Researcher: How does this starting minibinder sit on its target, a bacterial Hcp1 family type VI secretion system effector?

Target: MPTEIFAKIGDIKGESVDSRHRDEIDVVSFSWGVAAGGSPAAGGGAGAGKATFQDLLIVHTIDSATPALLSACASGRHLAQATISHRKAGENQQDFLTVKLTDVTINAVTQTGLEAQPYTETVTLRYAKVDLHYRRRRPDGSLDEGQHFTFDVRTNRPG

Starting design: GKKKKKKKKNKKKKKIMFEALDELIEFLEKKIEETDDEDEKAKAINYLGHAKSTKSVLESADPKYYYKLYLLIRGIATQAGYQELAQELAEKMQ

Here is the predicted structure of the unmutated complex.
Amino acid sequence: MPTEIFAKIGDIKGESVDSRHRDEIDVVSFSWGVAAGGSPAAGGGAGAGKATFQDLLIVHTIDSATPALLSACASGRHLAQATISHRKAGENQQDFLTVKLTDVTINAVTQTGLEAQPYTETVTLRYAKVDLHYRRRRPDGSLDEGQHFTFDVRTNRPG
Amino acid sequence: GKKKKKKKKNKKKKKIMFEALDELIEFLEKKIEETDDEDEKAKAINYLGHAKSTKSVLESADPKYYYKLYLLIRGIATQAGYQELAQELAEKMQ
Repeated sequence: MPTEIFAKIGDIKGESVDSRHRDEIDVVSFSWGVAAGGSPAAGGGAGAGKATFQDLLIVHTIDSATPALLSACASGRHLAQATISHRKAGENQQDFLTVKLTDVTINAVTQTGLEAQPYTETVTLRYAKVDLHYRRRRPDGSLDEGQHFTFDVRTNRPG
Repeated sequence: GKKKKKKKKNKKKKKIMFEALDELIEFLEKKIEETDDEDEKAKAINYLGHAKSTKSVLESADPKYYYKLYLLIRGIATQAGYQELAQELAEKMQ
């Protein structure tokens, strides 16, 4: 079953008609991660152990959210939260993965439009805190309580 | 037959995307070395990370995801300032 991805970026409204993600942005692709400090050796040095957190990057088809995303980016607007939600296709499916960002700014908004190609927009989000919640599917089809990864990028501390 | 033609087309698409990612990575690595502006350097480091992650995903990706991967690579390239590469990629992927 395909995965559906939704982005809720502050109060900015997209075109999702999903009952649980109404007015969110329908996302085509996302990319995010963290890399260990620059040592290739196991263990690394103290300075080399400092992790590098990527800005969160999404691609979506240009939609009604686009003017507000551009305005927020151009003005450097602070957004309290953003959430990227991942779900298997199907009615009443719960999100198996959420990435919640706190103290968000829109770092970049870039559009690509080419003949006979979809018009897409790439949005990069900078944040102070991240909370990733992953829920494993049980044999009966329900999702478990899941596990959290939480990190404060500005203080370099868990939680 | 038909299966062999589809596999050949998917193999070509995969090669096109790998070549675009290699060029993008090289462009970004050079930009990081040559850029004095701290903010521009930090952005380039971020885009490099995304390009490398995407290359790793592409290595084992099911061909049914190639179109979404193409759009991701195109988006990274455009936002990183390598618009000629994004255009060339789009032409080759048609």

Modeller: Binder helix 2 meets the target's Ser31, Gln54, Asp55 and Leu57. Helix 3 lies across strands bearing target Ser29, Thr110, Thr112, Thr120 and Thr122, and reaches the loop holding Gln117 and Pro118. All structures here are computed, and every binding outcome is a prediction drawn from them.

Researcher: Take p.Lys68Arg, p.Tyr70Trp and p.Ile76Arg, in helix 3. Lys68 contacts target Val28 and Ser29, Tyr70 hydrogen-bonds to target Gln117, and Ile76 grazes target Leu57.

Modeller: The variant is predicted to bind far worse. No reliable placement emerges, so contacts cannot explain why.

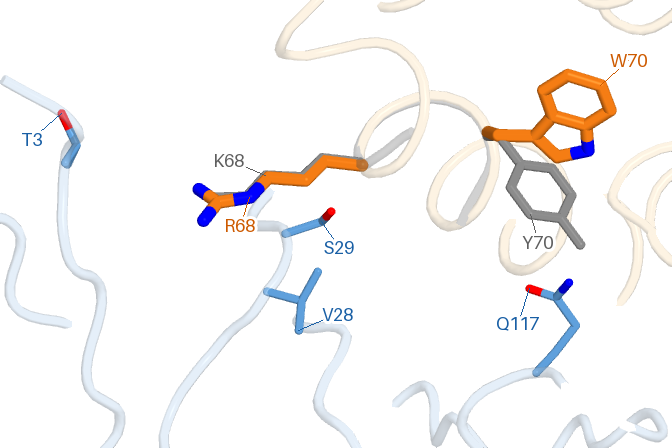
Changes p.Lys68Arg and p.Tyr70Trp near target Val28, Ser29 and Gln117, with old side chains gray, new ones orange and target residues blue. Dashes in these pictures mark polar contacts in a single prediction; the text counts only contacts that most of the models share.

Researcher: What about p.Tyr70Thr, p.Gly75Leu and p.Ala90Lys? Tyr70 bonds to target Gln117, Gly75 skims target Thr122, and Ala90, in helix 4, skims target Leu114 and Gln117.

Modeller: These are predicted to diminish binding sharply, again without a dependable pose. Leucine may not fit where glycine sat.

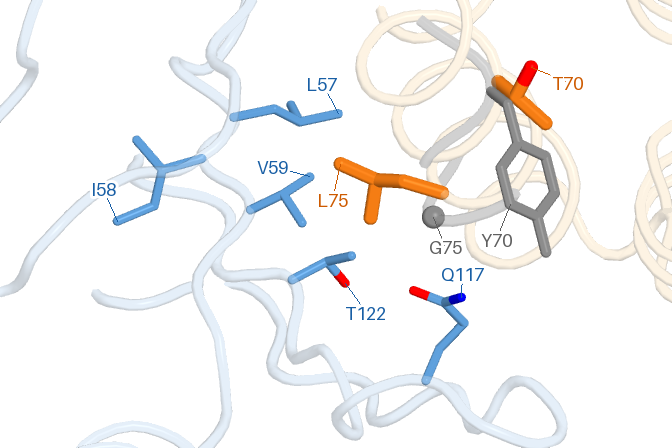
Changes p.Gly75Leu and p.Tyr70Thr with target Leu57, Val59, Gln117 and Thr122.

Researcher: And p.Tyr70Asn, p.Leu71Ile and p.Gly75Ser? Alongside those Tyr70 and Gly75 contacts, Leu71 rests on target Pro118 and Thr120.

Modeller: Predicted binding is much worse. Ser75 bonds to target Thr122, but Asn70 loses target Gln117 and Ile71 keeps only target Thr120. Even a small side chain at 75 may shift the helix.

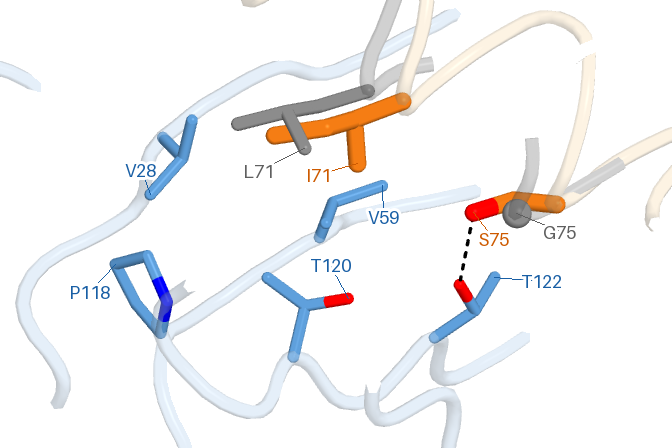
Changes p.Leu71Ile and p.Gly75Ser with target Pro118, Thr120 and Thr122.

Researcher: Consider p.Lys68Ser, p.Arg74Met and p.Thr78Pro. Lys68 leans on target Val28. Arg74 lies against target Thr112 and bonds to Thr120 and the Pro118 backbone, while Thr78 contacts target Thr110 and Thr112.

Modeller: This variant is predicted to bind worse. Ser68 leaves target Val28, and Met74 and Pro78 make only glancing contact. Methionine cannot supply arginine's hydrogen bonds, and proline probably strains the helix.

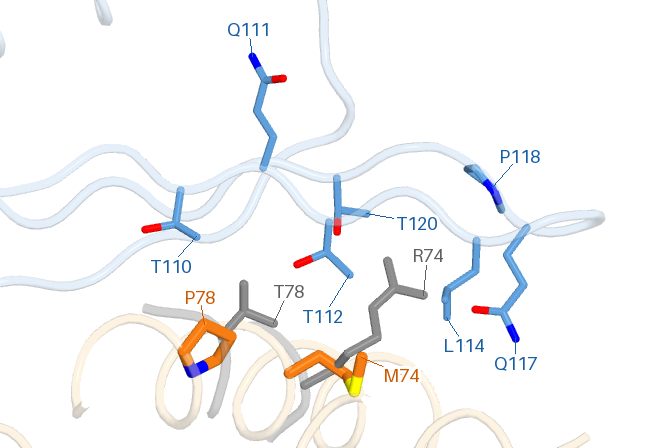
Changes p.Arg74Met and p.Thr78Pro with target Thr110, Thr112, Pro118 and Thr120.

Researcher: How about p.Gly49His, p.Leu72Val and p.Gly75His? Gly49's backbone, in helix 2, bonds to target Gln54. Leu72 rests on target Ser29, and Gly75 lies by target Thr122.

Modeller: Together they are predicted to diminish binding greatly, leaving the placement uncertain. Rings replacing glycines could crowd the interface.

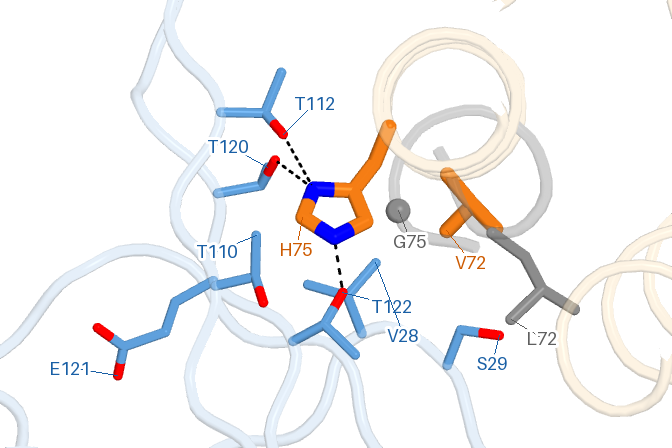
Changes p.Gly75His and p.Leu72Val with target Ser29, Thr120 and Thr122.

Researcher: Try p.Leu71Ile, p.Leu72Phe and p.Arg74Lys, where the old residues meet target Pro118, Ser29 and Thr120, respectively.

Modeller: The binder is predicted to bind far worse. Ile71 moves to target Val28 and Val59, Phe72 to target Ser31, Leu57 and Val59, and Lys74 bonds only to target Gln117. The new hydrophobic contacts apparently cannot replace the original arrangement.

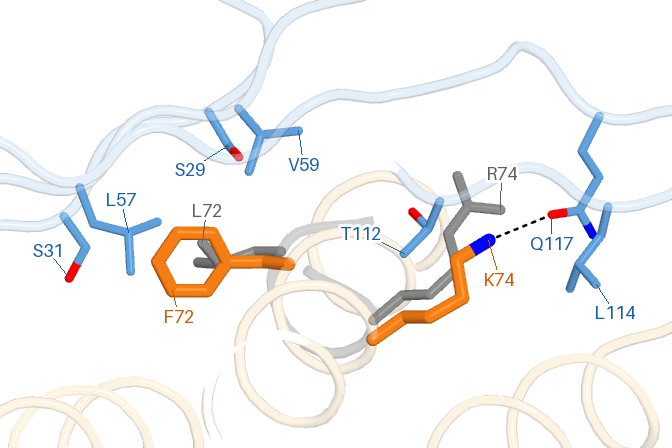
Changes p.Leu72Phe and p.Arg74Lys with target Ser31, Leu57, Val59 and Gln117.

Researcher: What of p.Leu72Pro, p.Gln79Tyr and p.Gln87Met? Leu72 touches target Ser29, and Gln87, in helix 4, brushes target Leu114. Gln79 sits against target Ala108 and bonds to Thr110, Thr124 and the Thr122 backbone.

Modeller: They are predicted to diminish binding severely. Pro72 shifts to target Val59, Met87 stays peripheral, and Tyr79 lies on target Ala108 and Thr110 without hydrogen bonds. These threonines likely suit an amide better, though proline may also distort the helix.

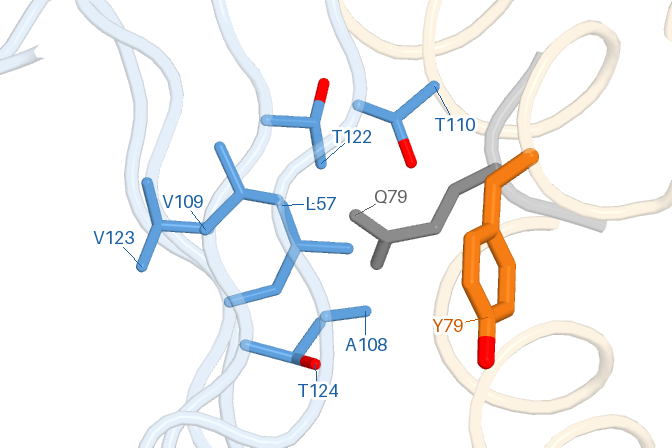
Change p.Gln79Tyr with target Ala108, Thr110, Thr122 and Thr124.

Researcher: Suppose p.Lys43Phe, p.Gly49Pro and p.Thr78Asn. Lys43, in helix 2, grazes target Asn107, Gly49 bonds to target Gln54, and Thr78 to target Thr112.

Modeller: Much worse binding is predicted. Asn78 preserves threonine's contacts, Phe43 has no stable partner, and Pro49 touches target Gln54 without bonding. Proline may disturb helix 2, since binder Asn46 and His50 also lose packing.

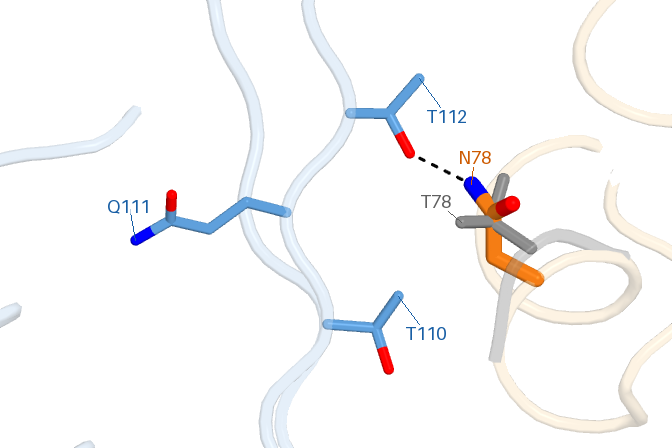
Change p.Thr78Asn with target Thr110, Gln111 and Thr112.

Researcher: And p.Lys68Leu, p.Arg74Met and p.Gln79Leu? Lys68 touches target Val28, while Arg74 and Gln79 bond to the target's threonines.

Modeller: The combination is predicted to diminish binding. Leu68 loses target Val28 and Met74 makes little contact. Leu79 covers target Thr110, Thr122 and Thr124, but packing alone probably cannot satisfy their hydroxyls.

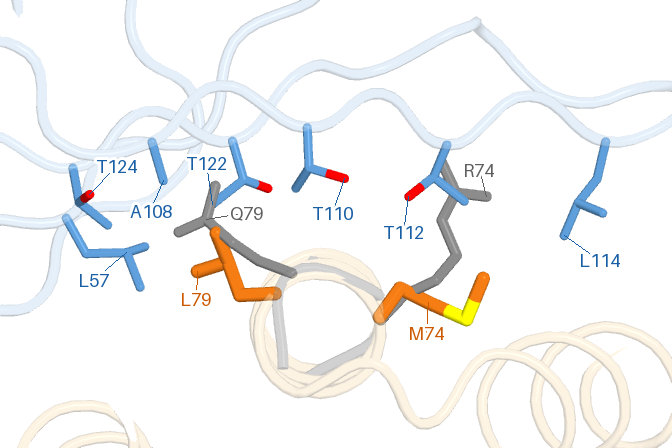
Changes p.Gln79Leu and p.Arg74Met with target Thr110, Thr112, Thr122 and Thr124.

Researcher: Take p.Asn46Val, p.Leu71Gln and p.Leu72Met. Asn46, in helix 2, lies against target Gln54 and bonds to the Asp55 backbone. The leucines cover target Pro118, Thr120 and Ser29.

Modeller: This one is predicted to bind far worse, with no trustworthy pose to interpret. Valine's side chain cannot make asparagine's bond, which may contribute.

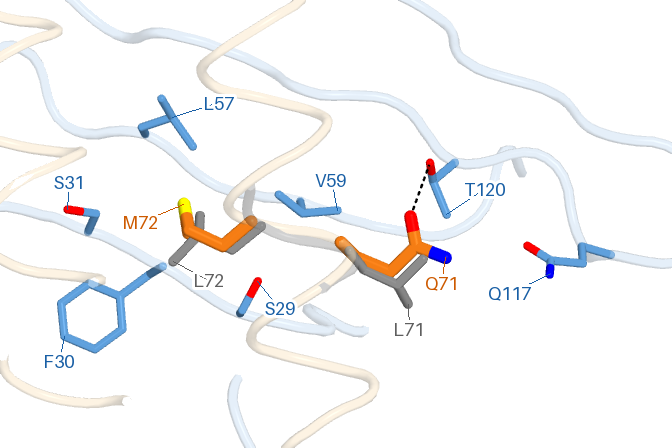
Changes p.Leu72Met and p.Leu71Gln with target Ser29, Ser31 and Thr120.

Researcher: How do p.Tyr70Arg, p.Leu71Tyr and p.Gln87Met fare? The old residues meet target Gln117, Pro118 with Thr120, and Leu114, respectively.

Modeller: Predicted binding is essentially unchanged. Tyr71 keeps leucine's partners, while Arg70 and Met87 touch lightly. Binder Arg74 gains bonds to target Gln117 and the Thr112 backbone, perhaps offsetting losses such as binder Gly49's bond. The starting sequence remains the working design.

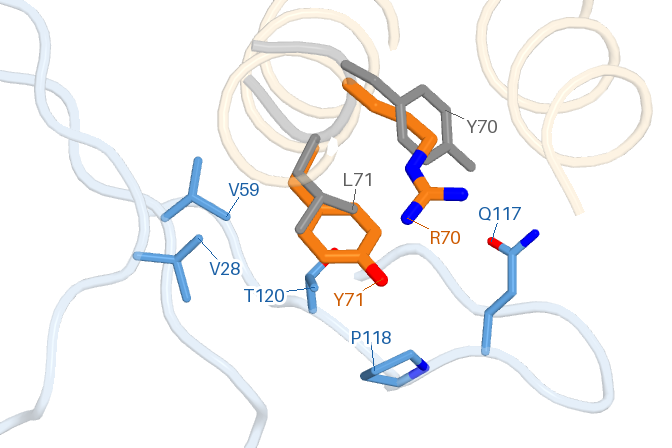
Changes p.Leu71Tyr and p.Tyr70Arg with target Gln117, Pro118 and Thr120.

Researcher: What about p.Asn46Leu, p.Gly49Asn and p.Gln79Ala? The old residues bond to target Asp55, Gln54 and the threonine patch, respectively.

Modeller: These are predicted to diminish binding heavily. Asn49 retains the backbone bond, but Leu46 only grazes target Asp55, and Ala79 target Thr110. Losing polar anchors on both helices is the likely cause.

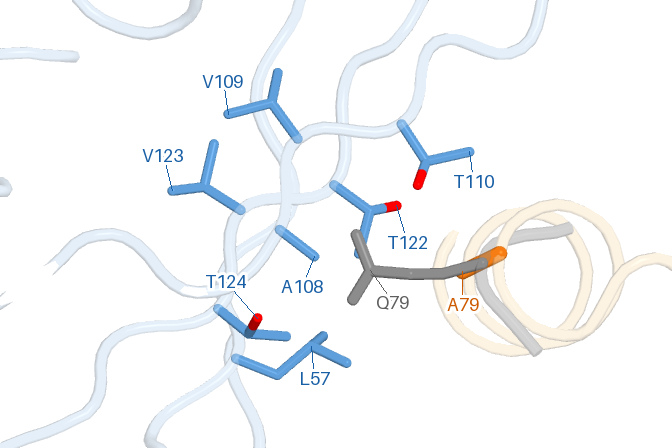
Change p.Gln79Ala with target Ala108, Thr110, Thr122 and Thr124.

Researcher: Consider p.Asn46Thr, p.Arg74Lys and p.Gln87Gly. Asn46 and Arg74 bond to the target backbone at Asp55 and Pro118, and Gln87 brushes target Leu114.

Modeller: The variant is predicted to bind much worse. Thr46 and Lys74 keep their packing but lose their hydrogen bonds, and Gly87 loses contact. Lysine preserves the charge, so arginine's shape and bonding capacity may matter more.

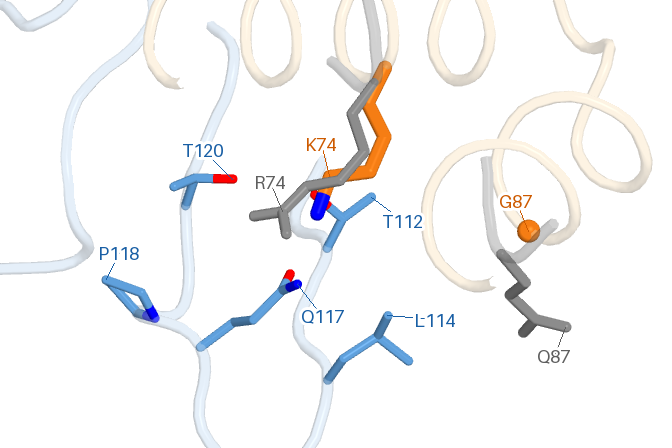
Changes p.Arg74Lys and p.Gln87Gly with target Thr112, Leu114, Pro118 and Thr120.

Researcher: And p.Lys12Arg, p.Tyr67Leu and p.Gln83Pro? Tyr67, in helix 3, rests on target Pro118. Lys12, in helix 1, and Gln83, in helix 4, have no consistent target partner.

Modeller: They are predicted to boost binding, and all carry into the working design. No new residue steadily touches the target. Binder Arg74 gains a bond to the target's Thr112 backbone and Ile76 settles on target Leu57, though Thr78 loses packing on target Thr110. The benefit may be indirect, and no single change can be credited.

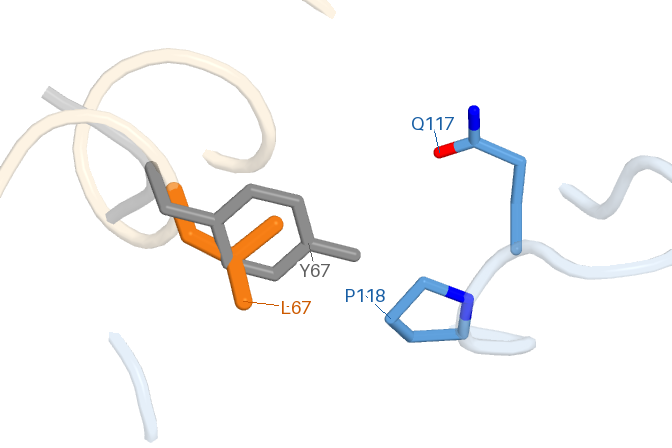
Change p.Tyr67Leu with target Gln117 and Pro118.

Researcher: On that design, what about p.Ile25Met, p.Ser53Asn and p.Tyr70Phe? Ile25, in helix 1, lacks steady contact, and Ser53, in helix 2, skims target Gln54. Tyr70 both bonds to and lies against target Gln117.

Modeller: This variant is predicted to bind better and becomes the working design. Asn53 bonds to target Ser31 and Gln54, Phe70 keeps its packing, and Met25 stays clear. Binder His50 adds a bond to target Gln54, and binder Gln94 to the target's Glu115 backbone. The longer amide at 53 plausibly extends the polar network, though its effect is not isolated.

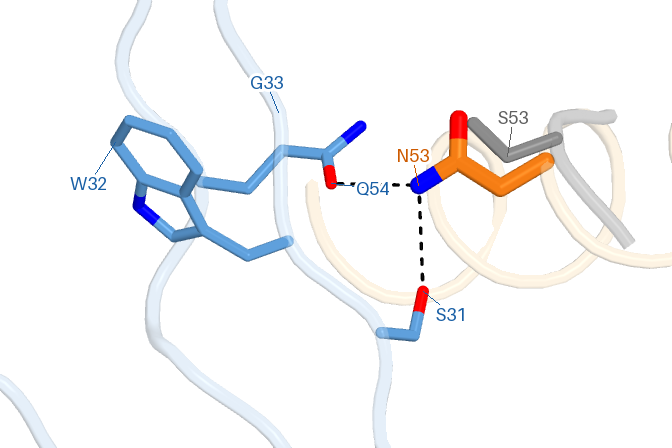
Change p.Ser53Asn with target Ser31, Trp32, Gly33 and Gln54.

Researcher: Try p.Asp39Gln, p.His50Asn and p.Lys68Phe. Asp39, in helix 2, has no stable partner, and Lys68 touches target Val28. His50 rests on target Leu57 and bonds to Ser31, Gln54 and the Asp55 backbone.

Modeller: They are predicted to diminish binding steeply. Gln39 stays clear, and Phe68 contacts target Val28 and Ser29. Asn50 keeps target Ser31 and Leu57 but loses Gln54 and Asp55, suggesting it cannot span what histidine's ring does.

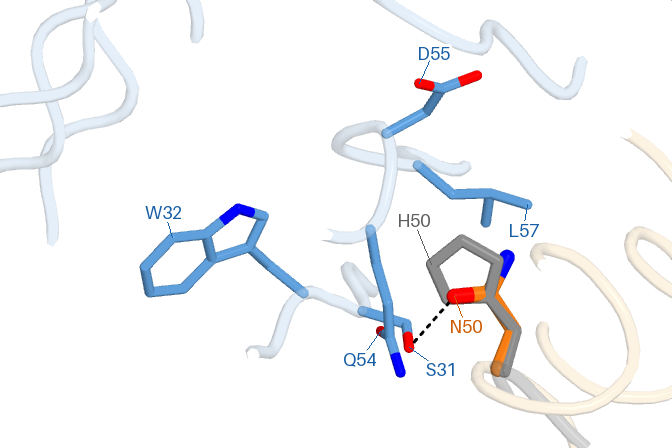
Change p.His50Asn with target Ser31, Gln54, Asp55 and Leu57.

Researcher: Which design comes out best?

Modeller: The one carrying p.Lys12Arg, p.Ile25Met, p.Ser53Asn, p.Tyr67Leu, p.Tyr70Phe and p.Gln83Pro. It is predicted to bind better than the start, with a confidently modelled interface.

Final design: GKKKKKKKKNKRKKKIMFEALDELMEFLEKKIEETDDEDEKAKAINYLGHAKNTKSVLESADPKYYLKLFLLIRGIATQAGYPELAQELAEKMQ

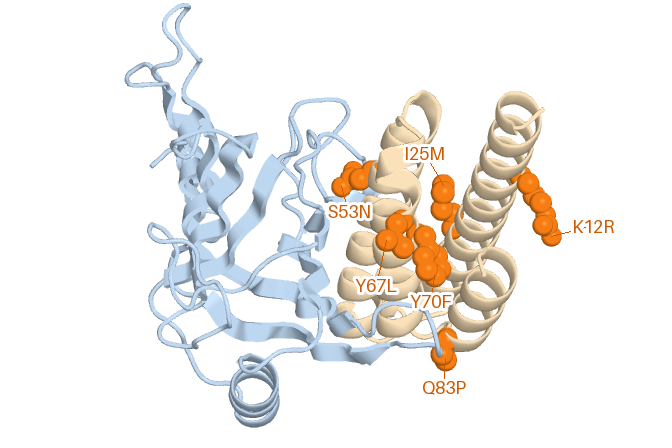
The whole final complex, with the target pale blue, the binder pale orange and side chains differing from the start as orange spheres.

Researcher: What does this target want from a binder?

Modeller: The predictions favor well-placed hydrogen bonds on a largely polar surface, though grouped changes make each assignment an inference. On binder helix 2, they favor Asn46, His50 and Asn53 facing target Ser31, Gln54 and Asp55. On helix 3, they favor Arg74 reaching target Thr112, Gln117, Pro118 and Thr120, and the Gln79 amide among target Thr110, Thr122 and Thr124.

Binder Lys68, Leu71, Leu72 and Ile76 supply packing against target Val28, Pro118, Ser29 and Leu57, respectively. Tyrosine seems tolerated at binder position 71, and phenylalanine suffices at 70.

The predictions discourage replacing binder Gly49 or Gly75, putting proline within the contacting stretches of helices 2 and 3, swapping Arg74 for lysine, or trading the polar anchors for hydrophobic side chains.